Side-chain changes in a minibinder for ribosomal protein bS6

The binder covers one face of a β-sheet, the exposed strand at its edge, and a neighbouring helix and loops. This surface belongs to small ribosomal subunit protein bS6 from an unclassified Candidatus Omnitrophota bacterium. All structures and binding effects here are computed, not measured.

Target sequence: MRNYEGTFIINADLSTEITKGVVTQIQELITKNGGRVDRIQEWGKKRLAYKINKRQEGNYVIMNFQMESSQSKKLDQGLKLNDNLMRFLLVNKDAL

Starting binder sequence: PREPTPEERAELIKYLEEFAALLAEAKANGQLTDGSLDLTQAQAERGAEIMRRFAEVEARVAGEPPPTDPAVHRIMMLIQLDYPPALIKKYRQ

Predicted structure:
Amino acid sequence: MRNYEGTFIINADLSTEITKGVVTQIQELITKNGGRVDRIQEWGKKRLAYKINKRQEGNYVIMNFQMESSQSKKLDQGLKLNDNLMRFLLVNKDAL
Amino acid sequence: PREPTPEERAELIKYLEEFAALLAEAKANGQLTDGSLDLTQAQAERGAEIMRRFAEVEARVAGEPPPTDPAVHRIMMLIQLDYPPALIKKYRQ
């Protein structure tokens, strides 16, 4: 198990309910890949420096989670299937 | 909002080139694919420092205090994933 920090940009046009659903879907995908979510920080809507998919705003969420590093590609592939997730960054905090 | 000076443009380009170099390293290692970035802690710290310095120039141009929260710098790395070449061209005009 390795310590990860994930930063996620969610489509800002979504209702609060749908946004919470996206956060839950990310958590479920991490768990499905054998991980465990330790902390979630919802930063809320922020204006982007430039447009992503023709949108100037995004909802930012930061997650701290644990997962086997061998599963990171599978998690990445699963995250890319979520049309409401505009971009994401995964940091393996235990890798050099 | 004002335009950056030639000196500010050069600073912005410098930091974008440094970030592009980090992205090129990540890409060569299979860490960057289609809108996703999987970094080590050392790479994330390097990228966040580049974004902090870039944000200081942007804040000066805007007449605003620079962001100090490290989470903002990580968010900036994610925003800039595909845009350093385009932004460099913009600032060289």

Binder residues S36 to T40 form a strand that pairs with the target's edge strand, F88 to N92, while the binder's third helix lies across the sheet. Each design makes one change to the template, the best binder so far.

1. A44I enlarges an alanine in the binder's second helix that rests against target V91. Binding to the target drops, per the model. No reliable pose emerges, so the new contacts are unknown, though a branched side chain may fit poorly here.

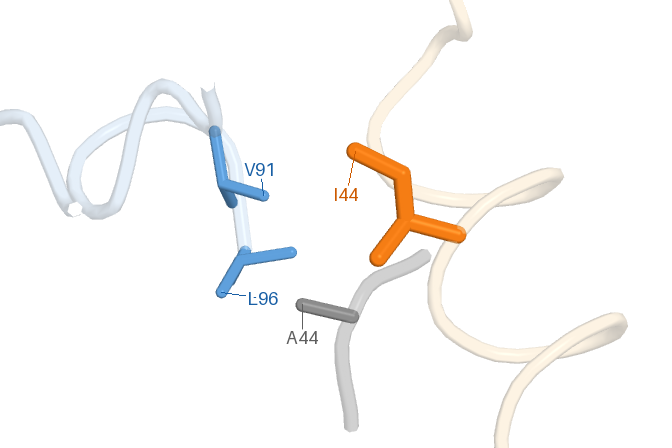
A44I near target V91 and L96, with the old side chain gray, the new one orange and target residues blue. These views use one predicted model apiece and draw its polar contacts as dashes; the text goes by what most predictions agree on, which may be fewer bonds.

2. Q80L replaces a third-helix glutamine that touches target Y50. The variant is predicted to bind better and becomes the template. Leucine meets target I52 instead, suggesting that a nonpolar side chain suits the neighbourhood of this loop.

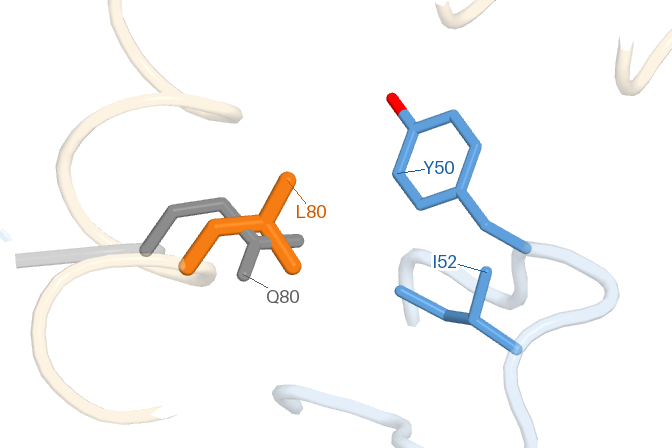
Q80L beside target Y50 and I52.

3. Y91A removes a fourth-helix ring that lies against target I52. Introduced into this binder, it is a setback for predicted binding. Alanine hardly reaches I52, and a new contact between binder L87 and target N53 apparently cannot replace the ring's packing.

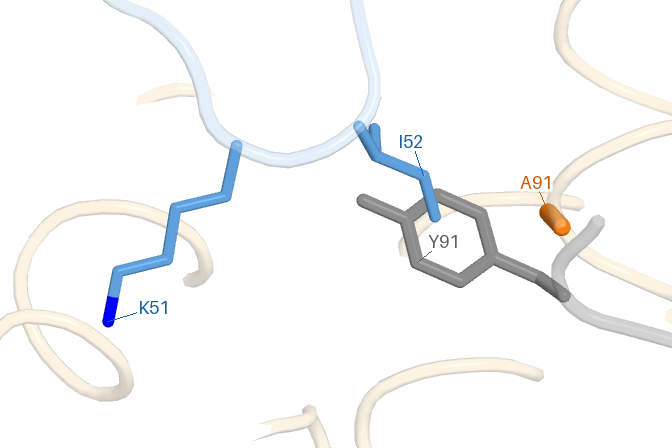
Y91A with target K51 and I52.

4. L81D puts an acid in place of a loop leucine that leans on target R87. When it enters the template, modelled binding declines sharply. Aspartate forms a salt bridge with R87, but binder I79 loses its backbone hydrogen bond to that arginine. The charge pair probably does not repay this loss and the cost of stripping water from the acid.

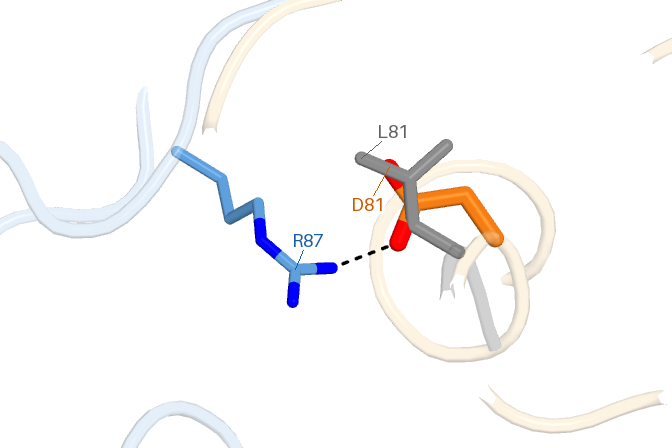
L81D next to target R87.

5. L39N alters a strand leucine that contacts target L89 and makes backbone hydrogen bonds with target L90 and N92. This binder is a far weaker predicted hit than the template. All those contacts persist, so the likely cause is chemical: a polar amide is a poor partner for L89.

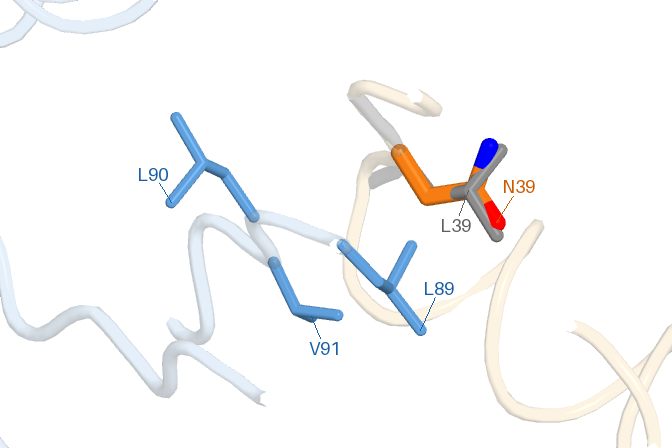
L39N alongside target L89, L90 and V91.

6. Y83L exchanges a fourth-helix tyrosine that touches target K54. Binding rises, per the model, and the change is carried forward. Leucine has no lasting target contact, although binder R74 now reaches target T7. The benefit may be indirect, and the contacts do not clearly explain it.

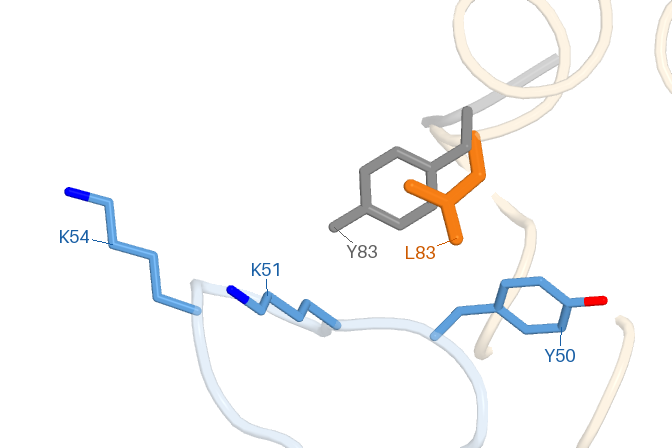
Y83L with target Y50, K51 and K54.

7. L78V shortens a third-helix leucine that nestles among target T7, I9, R87, F88 and L89, with a backbone hydrogen bond to R87. Predicted binding is greatly impaired. Valine keeps the neighbours but loses the bond, and binder R74 parts from target T7 and L89. A shorter, β-branched residue probably seats the helix less well.

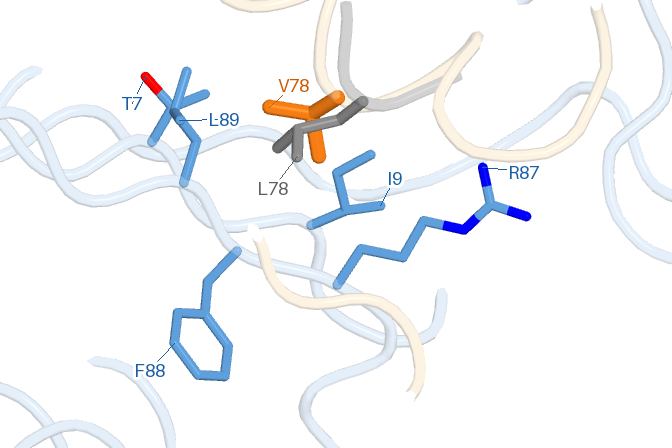
L78V among target T7, I9, R87, F88 and L89.

8. I75T puts a hydroxyl-bearing residue where a third-helix isoleucine meets target Y60. The change is a large setback for computed binding. Threonine touches target L48 and Y60, but binder D69 leaves target W43 and binder R74 leaves target T7 and L89. This patch seems to need a larger, fully nonpolar side chain.

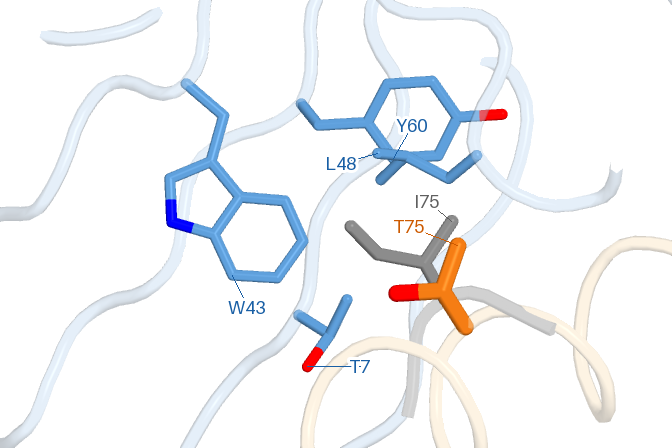
I75T with target T7, W43, L48 and Y60.

9. L37R replaces a strand leucine that lies against target L89 and pairs through its backbone with target F88 and L90. With this change in the template, predicted binding declines steeply. Arginine gains a backbone hydrogen bond to target D76, but sits near positively charged target R87, and the backbone bonds to F88 disappear. Repulsion plausibly disturbs the strand pairing.

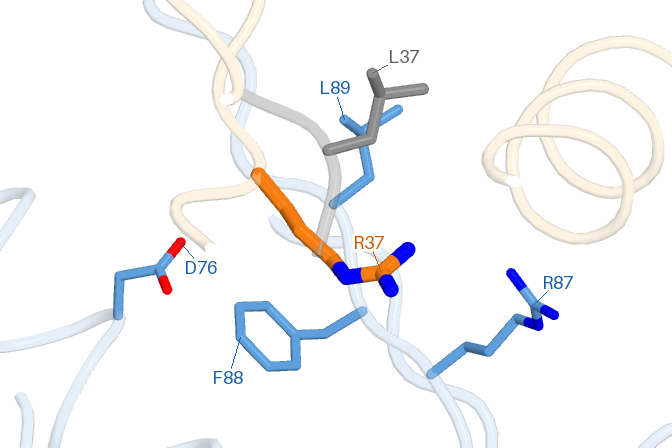
L37R near target D76, R87, F88 and L89.

10. A44V adds two methyl groups to the alanine facing target V91. The resulting binder is expected to be a far weaker hit than the template. Its pose is too uncertain for contacts to be read. Valine and isoleucine both branch close to the backbone, which may crowd V91 or strain the helix, but why the smaller fares worse is unclear.

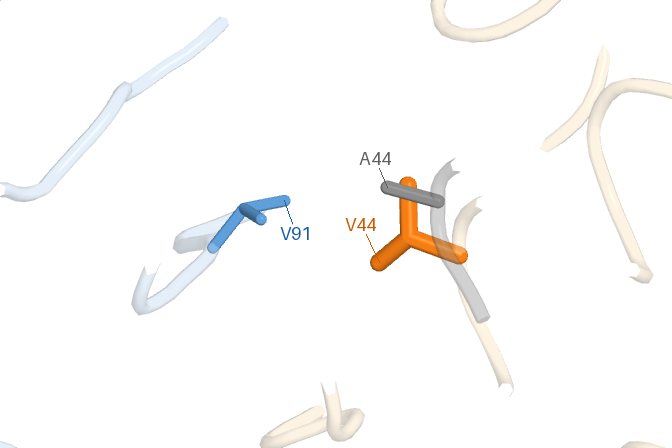
A44V facing target V91.

11. T33Y swaps a loop threonine that hydrogen-bonds to target K80 for an aromatic residue. Binding drops, according to the model. Tyrosine rests against target D76 and K80 without that bond, suggesting that a polar interaction matters more here than added bulk.

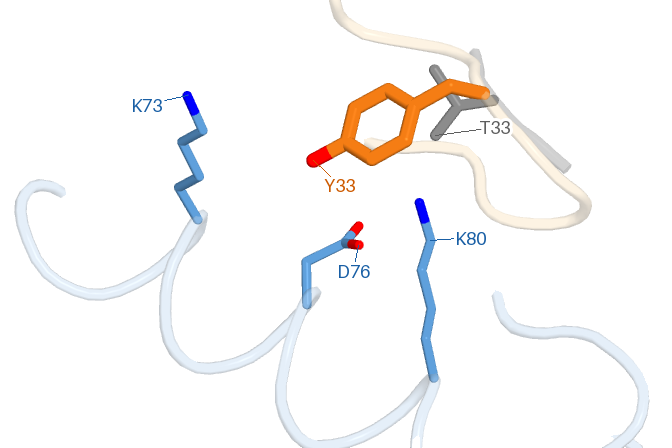
T33Y with target K73, D76 and K80.

12. T33D replaces the same threonine, the partner of target K80, with an acid. In predicted binding, the variant is essentially unchanged, and the template keeps threonine. Aspartate forms a salt bridge with K80, apparently an even trade for the hydrogen bond.

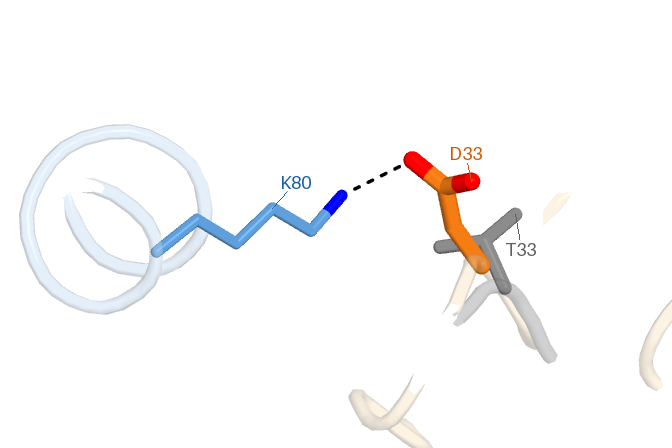
T33D beside target K80.

13. Q41A trims a second-helix glutamine that touches target K93 and makes backbone hydrogen bonds with target N92 and A95. The change is neutral for modelled binding and is not kept. Alanine retains these contacts, so the backbone probably does most of the work.

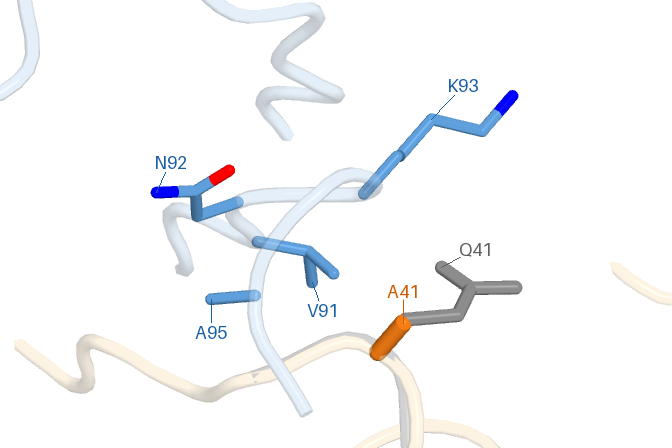
Q41A with target V91, N92, K93 and A95.

14. L78A removes most of the leucine surrounded by target T7, I9, R87, F88 and L89. When it is introduced, computed binding declines sharply. Alanine reaches only I9, and the backbone bond to R87 is gone. As with valine, the site is probably left underfilled.

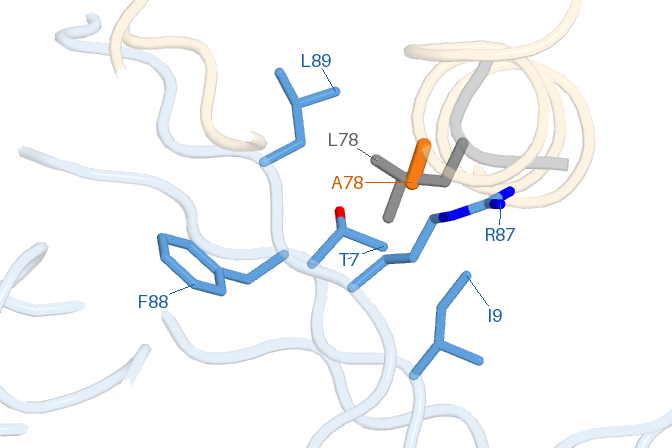
L78A among target T7, I9, R87, F88 and L89.

15. D38R reverses the charge of a strand aspartate that touches target L90 and lies near target D76. This binder is a stronger predicted hit and becomes the template. Arginine keeps the L90 contact, reaches target S72 and forms a salt bridge with D76, likely turning repulsion into attraction. Binder S36 and A42 also gain contacts with target K80 and L96, respectively.

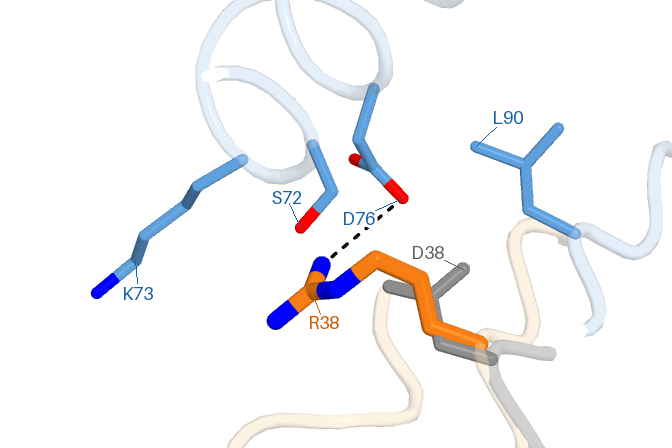
D38R with target S72, K73, D76 and L90.

16. I79V shortens a third-helix isoleucine that contacts target L48 and hydrogen-bonds through its backbone to target R87. Binding holds steady, per the model, and isoleucine stays. Valine keeps the bond and touches target Q56 in place of L48, suggesting some latitude in shape.

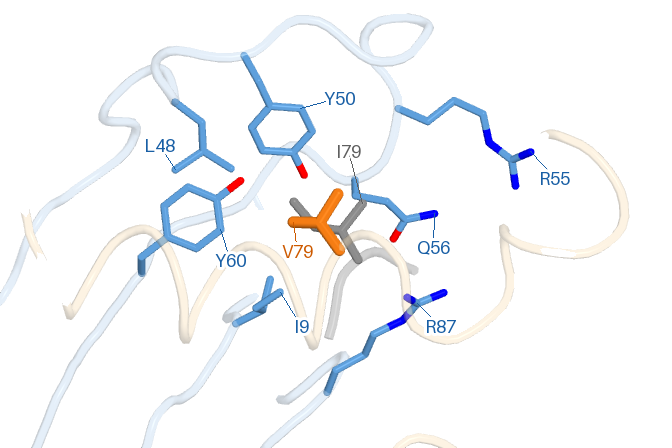
I79V near target L48, Q56 and R87.

17. L80E puts a charge in place of the leucine from design 2, which in the current template only grazes target N53 and R87. Predicted binding is impaired, even though glutamate hydrogen-bonds to target Y50 and other contacts appear nearby. The contacts do not readily explain this, but leucine's advantage over both glutamine and glutamate hints at a nonpolar preference.

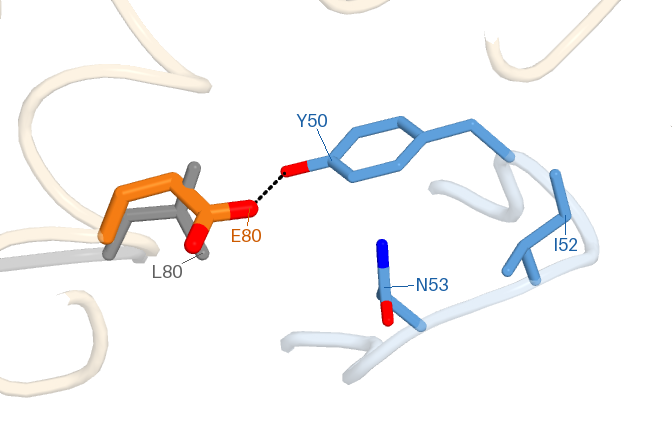
L80E with target Y50, I52 and N53.

18. I79L moves the branch point of the isoleucine that meets target L48 and bonds through its backbone to target R87. It is a neutral change for predicted binding and is not kept. Leucine gives up both contacts and touches target I9, so alternative nonpolar packing seems to compensate.

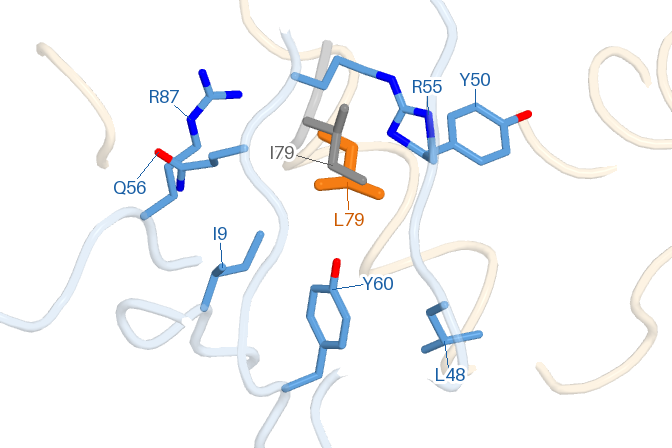
I79L near target I9, L48 and R87.

The best design overall carries D38R, Q80L and Y83L. It is predicted to bind far better than the starting binder, with a confidently modelled interface.

Final binder sequence: PREPTPEERAELIKYLEEFAALLAEAKANGQLTDGSLRLTQAQAERGAEIMRRFAEVEARVAGEPPPTDPAVHRIMMLILLDLPPALIKKYRQ

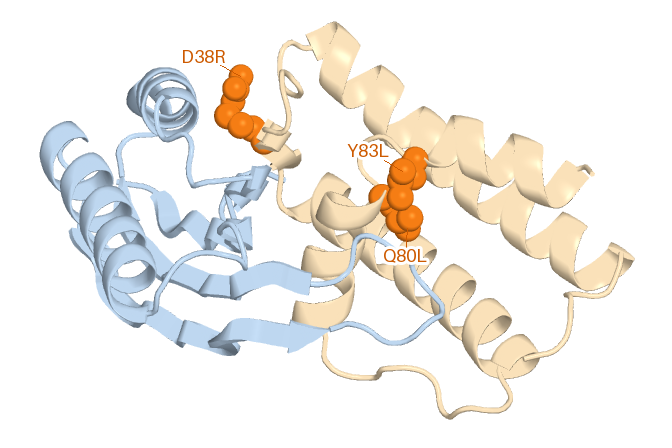
The final complex, with the target pale blue, the binder pale orange and the side chains from D38R, Q80L and Y83L as orange spheres.

Against this target, the predictions favor a paired strand and a helix with nonpolar side chains facing the sheet. Binder L37 and L39 cover target L89, I75 meets target L48 and Y60, L78 fills the site beside target T7 and I9, and L81 lies along target R87. Around this core, they favor arginine at binder position 38 opposite target D76, and threonine or aspartate at 33 opposite target K80. Elsewhere on the binder, they prefer alanine at 44, leucine at 80 and 83, and tyrosine at 91, while 41 tolerates alanine and 79 accepts isoleucine, valine or leucine.

The predictions argue against shrinking binder L78 or Y91, placing β-branched residues at 44, or bringing positive charge near target R87 from position 37. They also disfavor polar replacements at binder positions 39, 75, 80 and 81, even when these offer a new hydrogen bond or salt bridge.